User: This site on the YchJ-like middle NTF2-like domain-containing protein from Actinomycetes mixes aromatic side chains, which favor burial, with acidic loops, which need water or polar partners. How can a 74-residue minibinder accommodate both?

Target: MTVEEPATAEALMRSRFRAFRDGDAAWLLRTWHPTTAPESLDLTGGPDWRGLQIVDTEAGGPDDTTGIVEFRATYRQSDGGIGVQHERSRFVREDGRWFYVDGDVT

Starting binder: SRLPRALVFFGLNKNGELVIQLIAERPSREELRAFIERIREKYPNITYDQLYKGFKKYGVSEKDFAEVYRELEQ

Computed backbone of the complex, before any changes:
Amino acid sequence: MTVEEPATAEALMRSRFRAFRDGDAAWLLRTWHPTTAPESLDLTGGPDWRGLQIVDTEAGGPDDTTGIVEFRATYRQSDGGIGVQHERSRFVREDGRWFYVDGDVT
Amino acid sequence: SRLPRALVFFGLNKNGELVIQLIAERPSREELRAFIERIREKYPNITYDQLYKGFKKYGVSEKDFAEVYRELEQ
């Protein structure tokens, strides 16, 4: 049984959020476009990610080769409050696989 | 009370460029100092230019960056 590749940019973004939450740098690197990817990735001391809300998508569907996913990621602050990171991330599909390229944090 | 926790990830790409993400706020001087120190622990030979290029998209002026960097070198 082969591990299923995410079929859409949104599905990839959701898998990458889980990887950030779980500290799975290997999955993040595997799904990062080679032109923009770091050779190694340090996630030490990062936020306590709690949830992901997809706000919008532009393309990124099963028949597309580019996509944008706009999302809000929530994290628990040290005082118990909830913080929010808002990002608009760009994705491309090459050889049947979706890759994260880069994003704008606002 | 745990601070700072605004550094999401960092790494160097094949071209030696810093790939970095912060929580979406311009870092305070204290946060910037802590981030640079943490990155230098992983990459002891990282240069001023590599660091500045990584942080400038987060609203850190070159003047402010240079001041913090200089303080770390003392």

Reply: We can compare each variant with the parent sequence, the best design up to that point. All structures here are predicted, and the binding outcomes are computed from them rather than measured.

User: What would you expect V8Y to do to binding, if anything?

Reply: The prediction is weaker binding. In the binder's first strand, V8 rests against target F20, P47 and W49. Tyrosine also reaches target L43 and G46, but binder F10 loses its backbone hydrogen bond to target D42. The larger ring may disturb the strand's alignment.

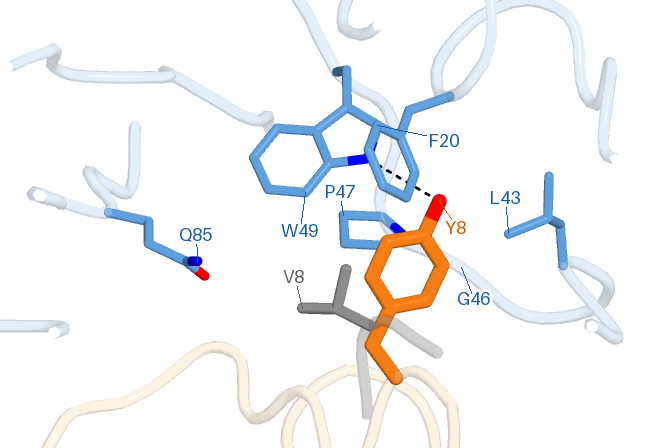
V8Y, with the old side chain gray, the new one orange, and target residues including F20, P47 and W49 blue. Only one of the repeated predictions is pictured each time, with dashes for its possible hydrogen bonds; a bond that most other predictions lack is treated as absent in the text.

User: Any binding benefit from G11E?

Reply: None; it is a severe predicted liability. Binder G11, in the same strand, only grazes target P38 and S40. With glutamate, no reliable bound arrangement emerges. Crowding or repulsion from the acidic target loop could be responsible.

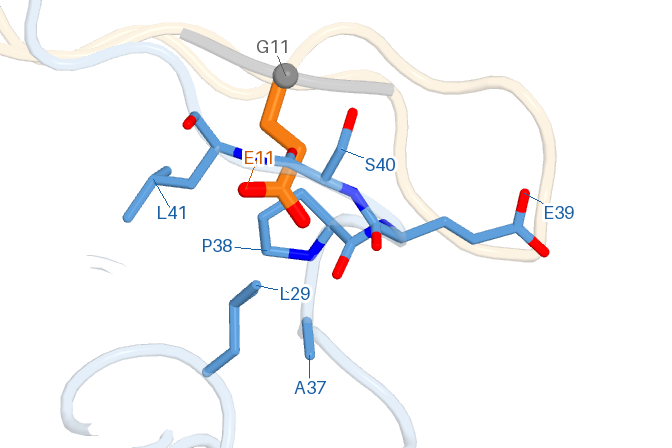
G11E overlaid on the parent's pose, near target P38, E39 and S40.

User: Does F10K strengthen the binder's hold?

Reply: No, predicted binding gets far weaker. The binder's first-strand F10 lies against target D42, and their backbones share a hydrogen bond. Lysine might seem a natural partner for aspartate, yet the variant cannot be placed confidently, suggesting that the ring matters more than charge pairing.

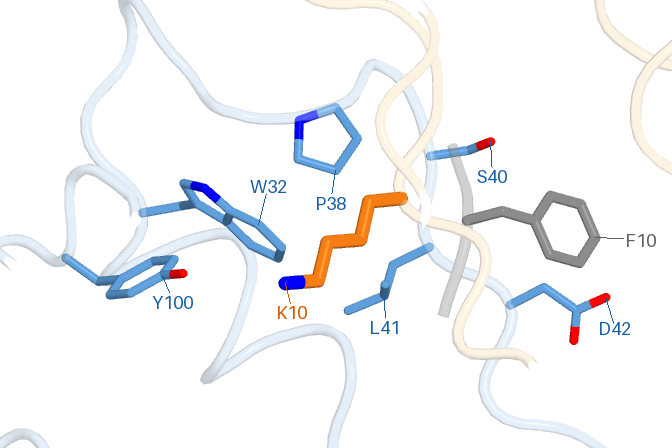
F10K near target S40, L41 and D42.

User: Should I prioritize V8L when choosing binders to make?

Reply: No, expected binding falls sharply. Valine's fit against target F20, P47 and W49 gives way to an uncertain pose. Together with the tyrosine result, this suggests a need for a compact, beta-branched residue, a shape that suits strands.

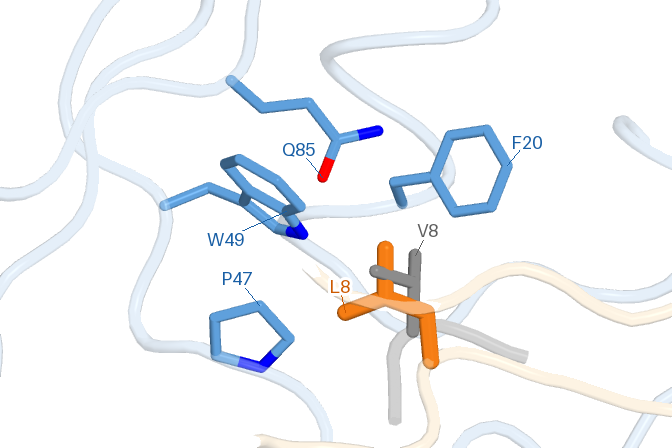
V8L beside target F20, P47 and W49.

User: What would you expect from F9I?

Reply: Weaker predicted binding. Binder F9, in the first strand, meets target F20, W32 and L41. Isoleucine keeps these and adds L43, but binder R5 and A24 lose hydrogen bonds to target G46 and Q85, respectively. The local fit may come at a cost elsewhere.

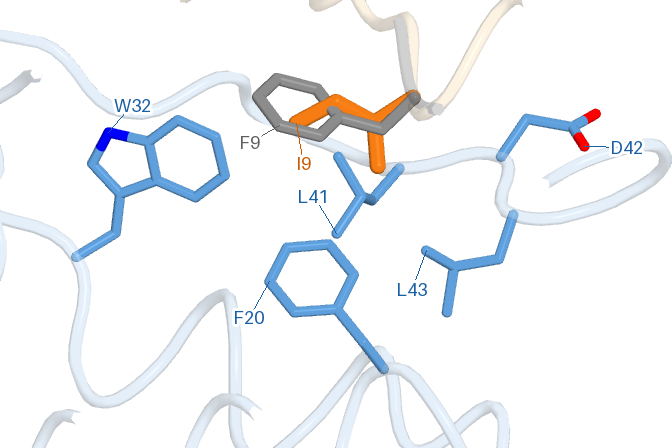
F9I among target F20, W32, L41 and L43.

User: Any benefit from L3P?

Reply: Yes, a predicted benefit, so it enters the parent sequence. L3, in the binder's opening loop, has no lasting target contact, and proline just brushes target S78. That explains little, though proline may help by restricting the loop's motion.

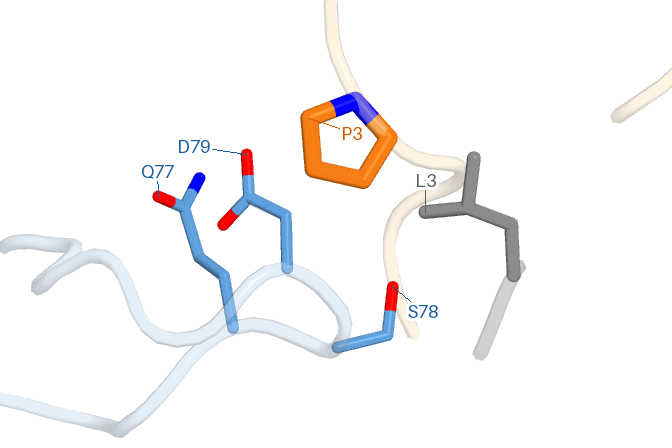
L3P near target Q77, S78 and D79, with the old binder overlaid on the new pose.

User: Does A6K strengthen the hold on the target?

Reply: Yes, modelled binding strengthens, and the change is kept. Neither residue at this loop position touches the target consistently, but binder R5 gains packing against target G46, and binder A24 against target V105. The effect may be indirect.

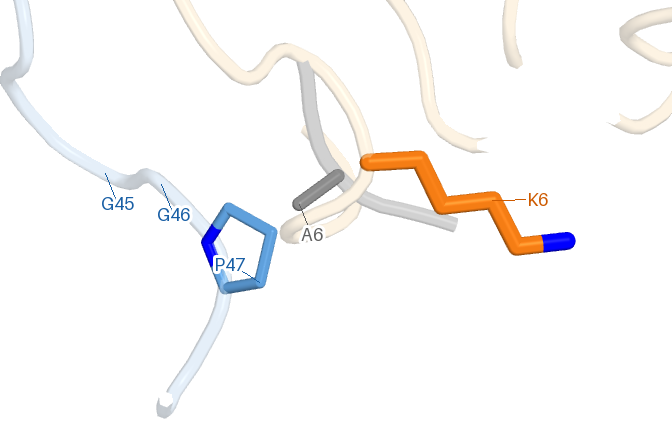
A6K beside target G45, G46 and P47.

User: Should I prioritize F9G?

Reply: No, computed binding falls against this parent sequence. Glycine gives up the ring's packing against target F20, W32 and L41, and only skims L41, D42 and L43. Binder Q21 trades target V105 for W32, apparently too little compensation.

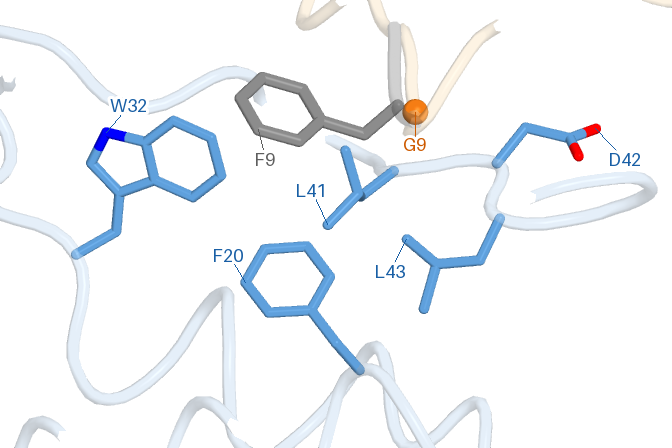
F9G near target F20, W32 and L41.

User: What should I expect I23P to do?

Reply: Strengthen binding, by prediction, so it carries forward. This binder loop residue keeps target Y75 and exchanges P47 for Q85. Binder P3 now meets target Q77 and D79, and binder K6 meets target G46, while binder R5 releases target G46 and P47. Proline's constrained backbone may help reseat the loops.

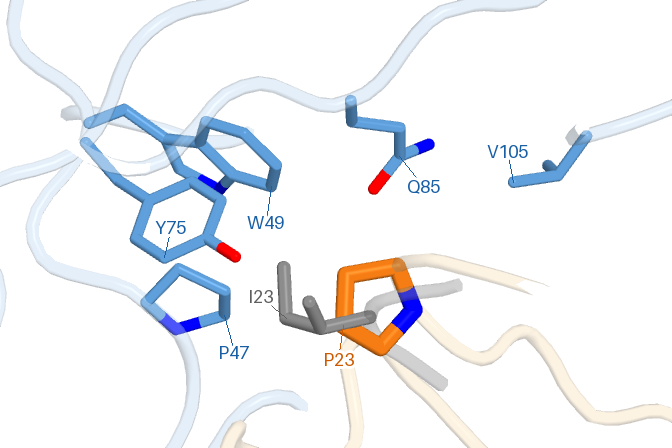
I23P among target P47, Y75 and Q85.

User: Any binding benefit from P4L?

Reply: None; the predicted loss is large. Binder P4 has no stable target contact, and leucine scarcely reaches target G45. However, its loop neighbors P3 and K6 lose their packing against target Q77, D79 and G46, so P4 plausibly holds them in position.

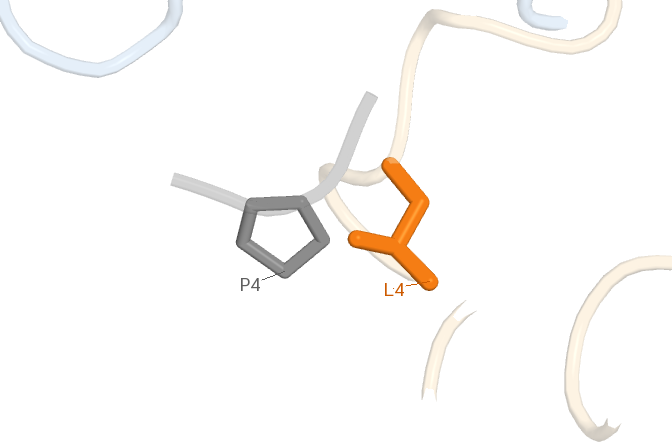
P4L, with the old binder overlaid on the new pose and no target residue close enough to draw.

User: Does K42R tighten the hold?

Reply: No, predicted binding stays roughly where it is, and lysine remains. Either residue in the binder's first helix forms a salt bridge with target D42, so either positive group seems adequate. Binder P23 loses contact with target Y75 at no evident cost.

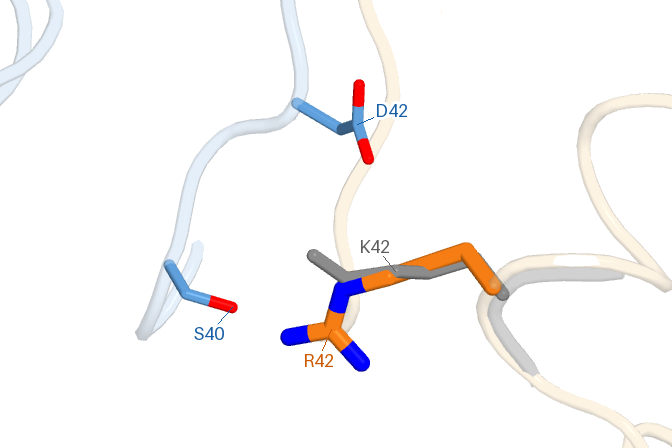
K42R beside target S40 and D42.

User: Should I prioritize F10K on the current parent sequence?

Reply: No, expected binding again drops steeply. Phenylalanine's contacts with target D42 give way to an unreliable pose, so the loop changes do not rescue lysine.

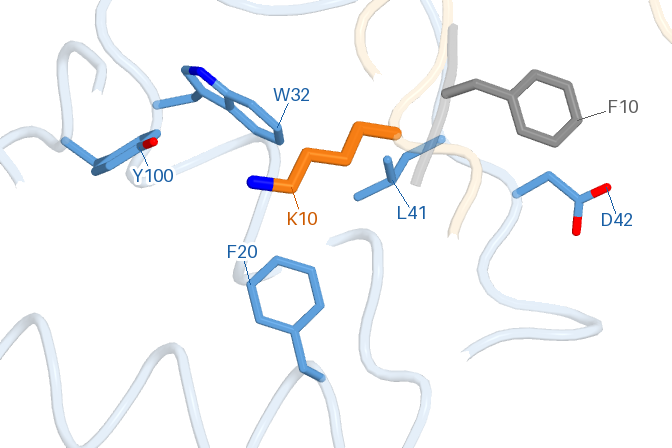
F10K near target W32, L41 and D42.

User: What would G11Y do to binding?

Reply: It is predicted to weaken it greatly. Glycine lightly touches target P38 and S40, whereas tyrosine leaves the binder's placement uncertain. Since a neutral ring fails as glutamate does, lack of room is a likelier cause than charge.

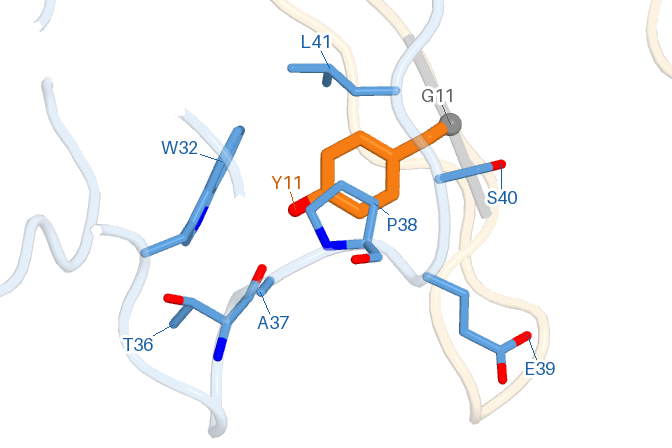
G11Y overlaid on the parent's pose, near target W32, P38 and S40.

User: Any benefit from F10W?

Reply: None; it is a major computed liability. Tryptophan preserves the packing and backbone bond with target D42 and adds a hydrogen bond to the backbone of target T44. Yet binder P3 and K6 let go of target Q77, D79 and G46. Accommodating the bigger ring may displace that binder loop.

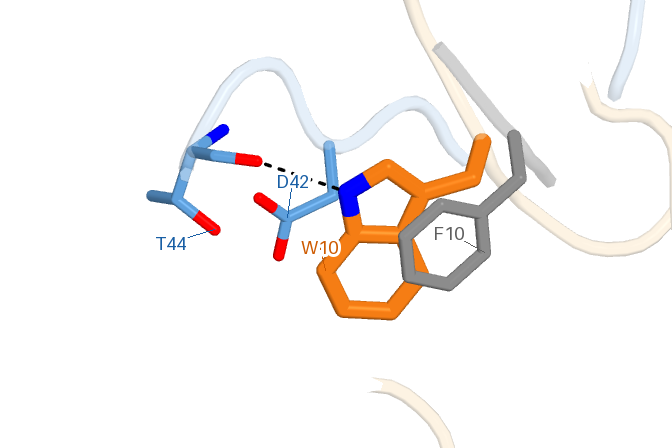
F10W beside target D42 and T44.

User: Does F9G strengthen binding now that the binder carries P23?

Reply: Yes, this time predicted binding strengthens, and F9G joins the parent sequence. Again the ring's packing gives way to faint contact with target L41, D42 and L43. Binder Q21 gains target W32 while losing V105 and hydrogen bonds to Q85 and E87. These contacts do not explain the gain, but I23P is the only sequence difference between the two F9G variants, suggesting that the positions are coupled.

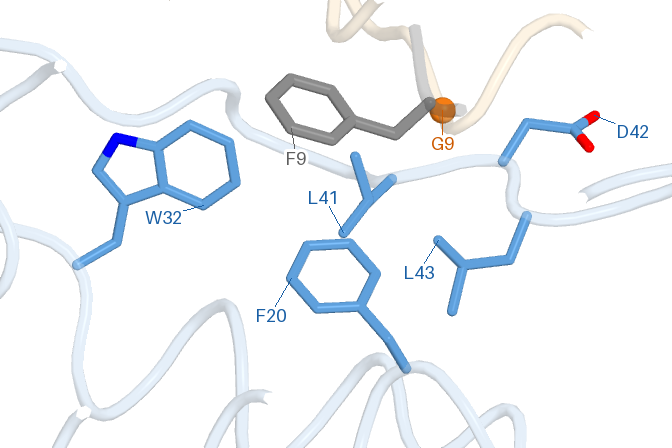
F9G among target F20, W32, L41 and L43.

User: Should I prioritize E25V?

Reply: No particular reason; modelled binding is about unchanged, so glutamate stays. Both residues in this binder loop lie against target V105 and T106 and pair with the T106 backbone. That bond uses main-chain atoms, which may explain the tolerance.

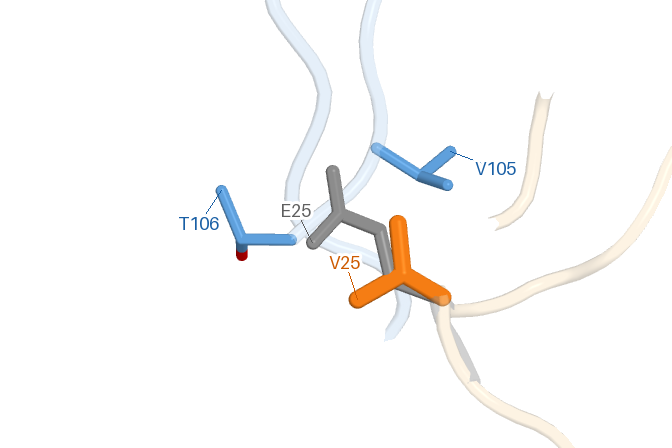
E25V beside target V105 and T106.

User: What do you expect from G11L?

Reply: Far weaker predicted binding. Glycine's light touch on target P38 and S40 is replaced by no dependable pose. Acidic, aromatic and aliphatic replacements all fail, pointing to tight space or a backbone shape that needs glycine.

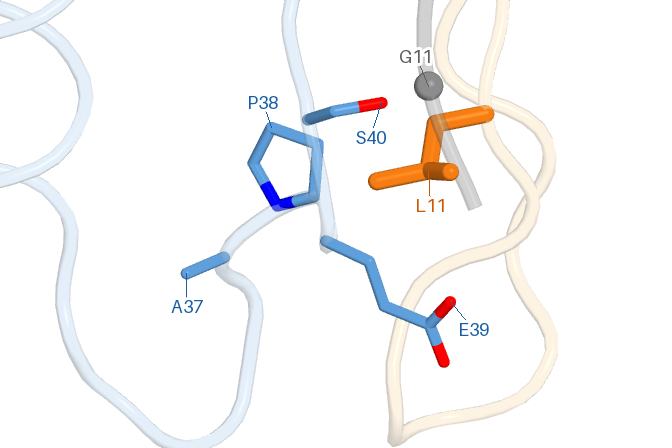
G11L near target A37, P38, E39 and S40.

User: Any binding benefit from F10N?

Reply: None; the predicted penalty is heavy. Asparagine could in principle hydrogen-bond to target D42, but no convincing complex forms. It probably lacks the broad packing surface that phenylalanine offers there.

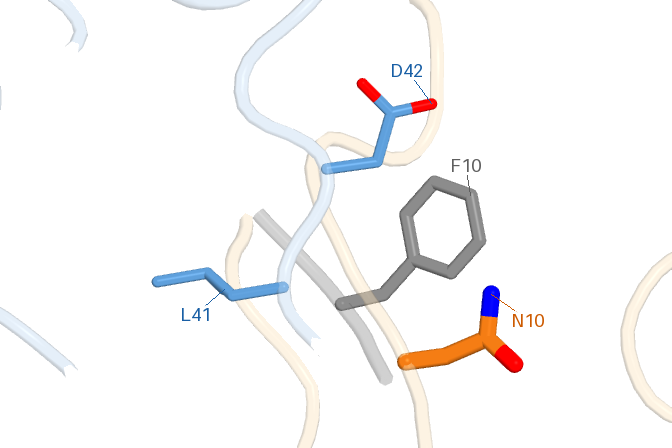
F10N beside target L41 and D42.

User: Does K6P strengthen the hold?

Reply: No, computed binding stays about level, and lysine is retained. In the binder's opening loop, lysine contacts target G46 and P47, while proline contacts P47 and Y75. A positive charge therefore seems unnecessary here.

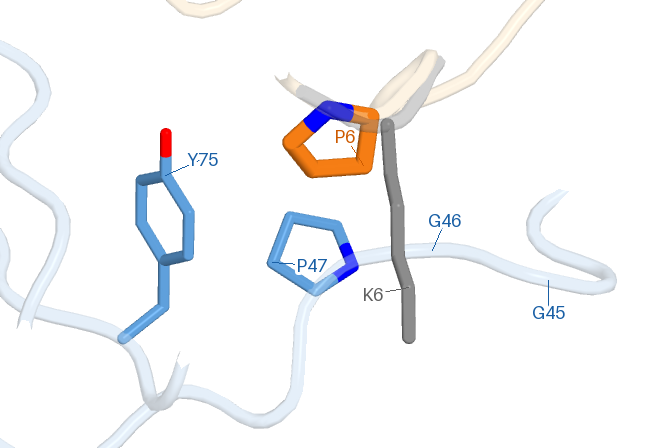
K6P near target G46, P47 and Y75.

User: Which design comes out best overall?

Reply: The one carrying L3P, A6K, F9G and I23P. Its interface is confidently modelled, and its predicted binding is far better than the starting binder's.

Final binder: SRPPRKLVGFGLNKNGELVIQLPAERPSREELRAFIERIREKYPNITYDQLYKGFKKYGVSEKDFAEVYRELEQ

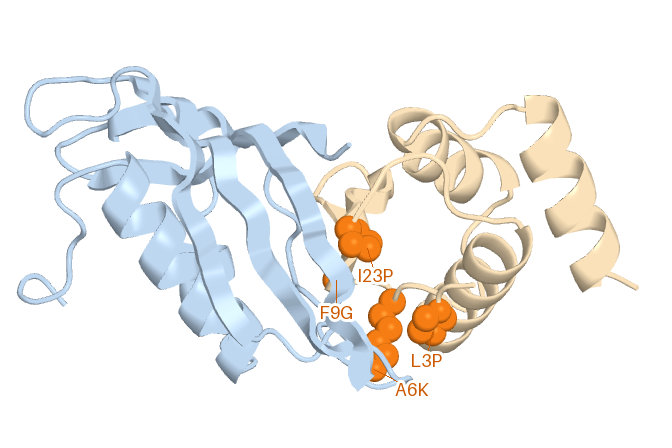
The final complex, with the target pale blue, the binder pale orange and side chains that differ from the start as orange spheres.

User: What does this target want from a binder?

Reply: The predictions favor a strand whose backbone pairs with the target's acidic loop, binder F10 with target D42 and binder L12 with target E39. Along that strand they prefer compact V8 against target F20, P47 and W49, phenylalanine at position 10 and glycine at 11. Binder V19 and Q21 cover target W32, while positive side chains at binder positions 38 and 42 pair with target D42.

In the binder's loops, they favor prolines at 3, 4 and 23, with P3 against target Q77 and D79 and P23 against target Q85. Binder position 6 accepts lysine or proline, and 25 accepts glutamate or valine. Glycine at binder position 9 is favored only once P23 is present.

The predictions argue against enlarging binder V8 or G11, replacing binder F10 or P4, or adding a local contact at the expense of the strand's backbone bonds or the opening loop's packing.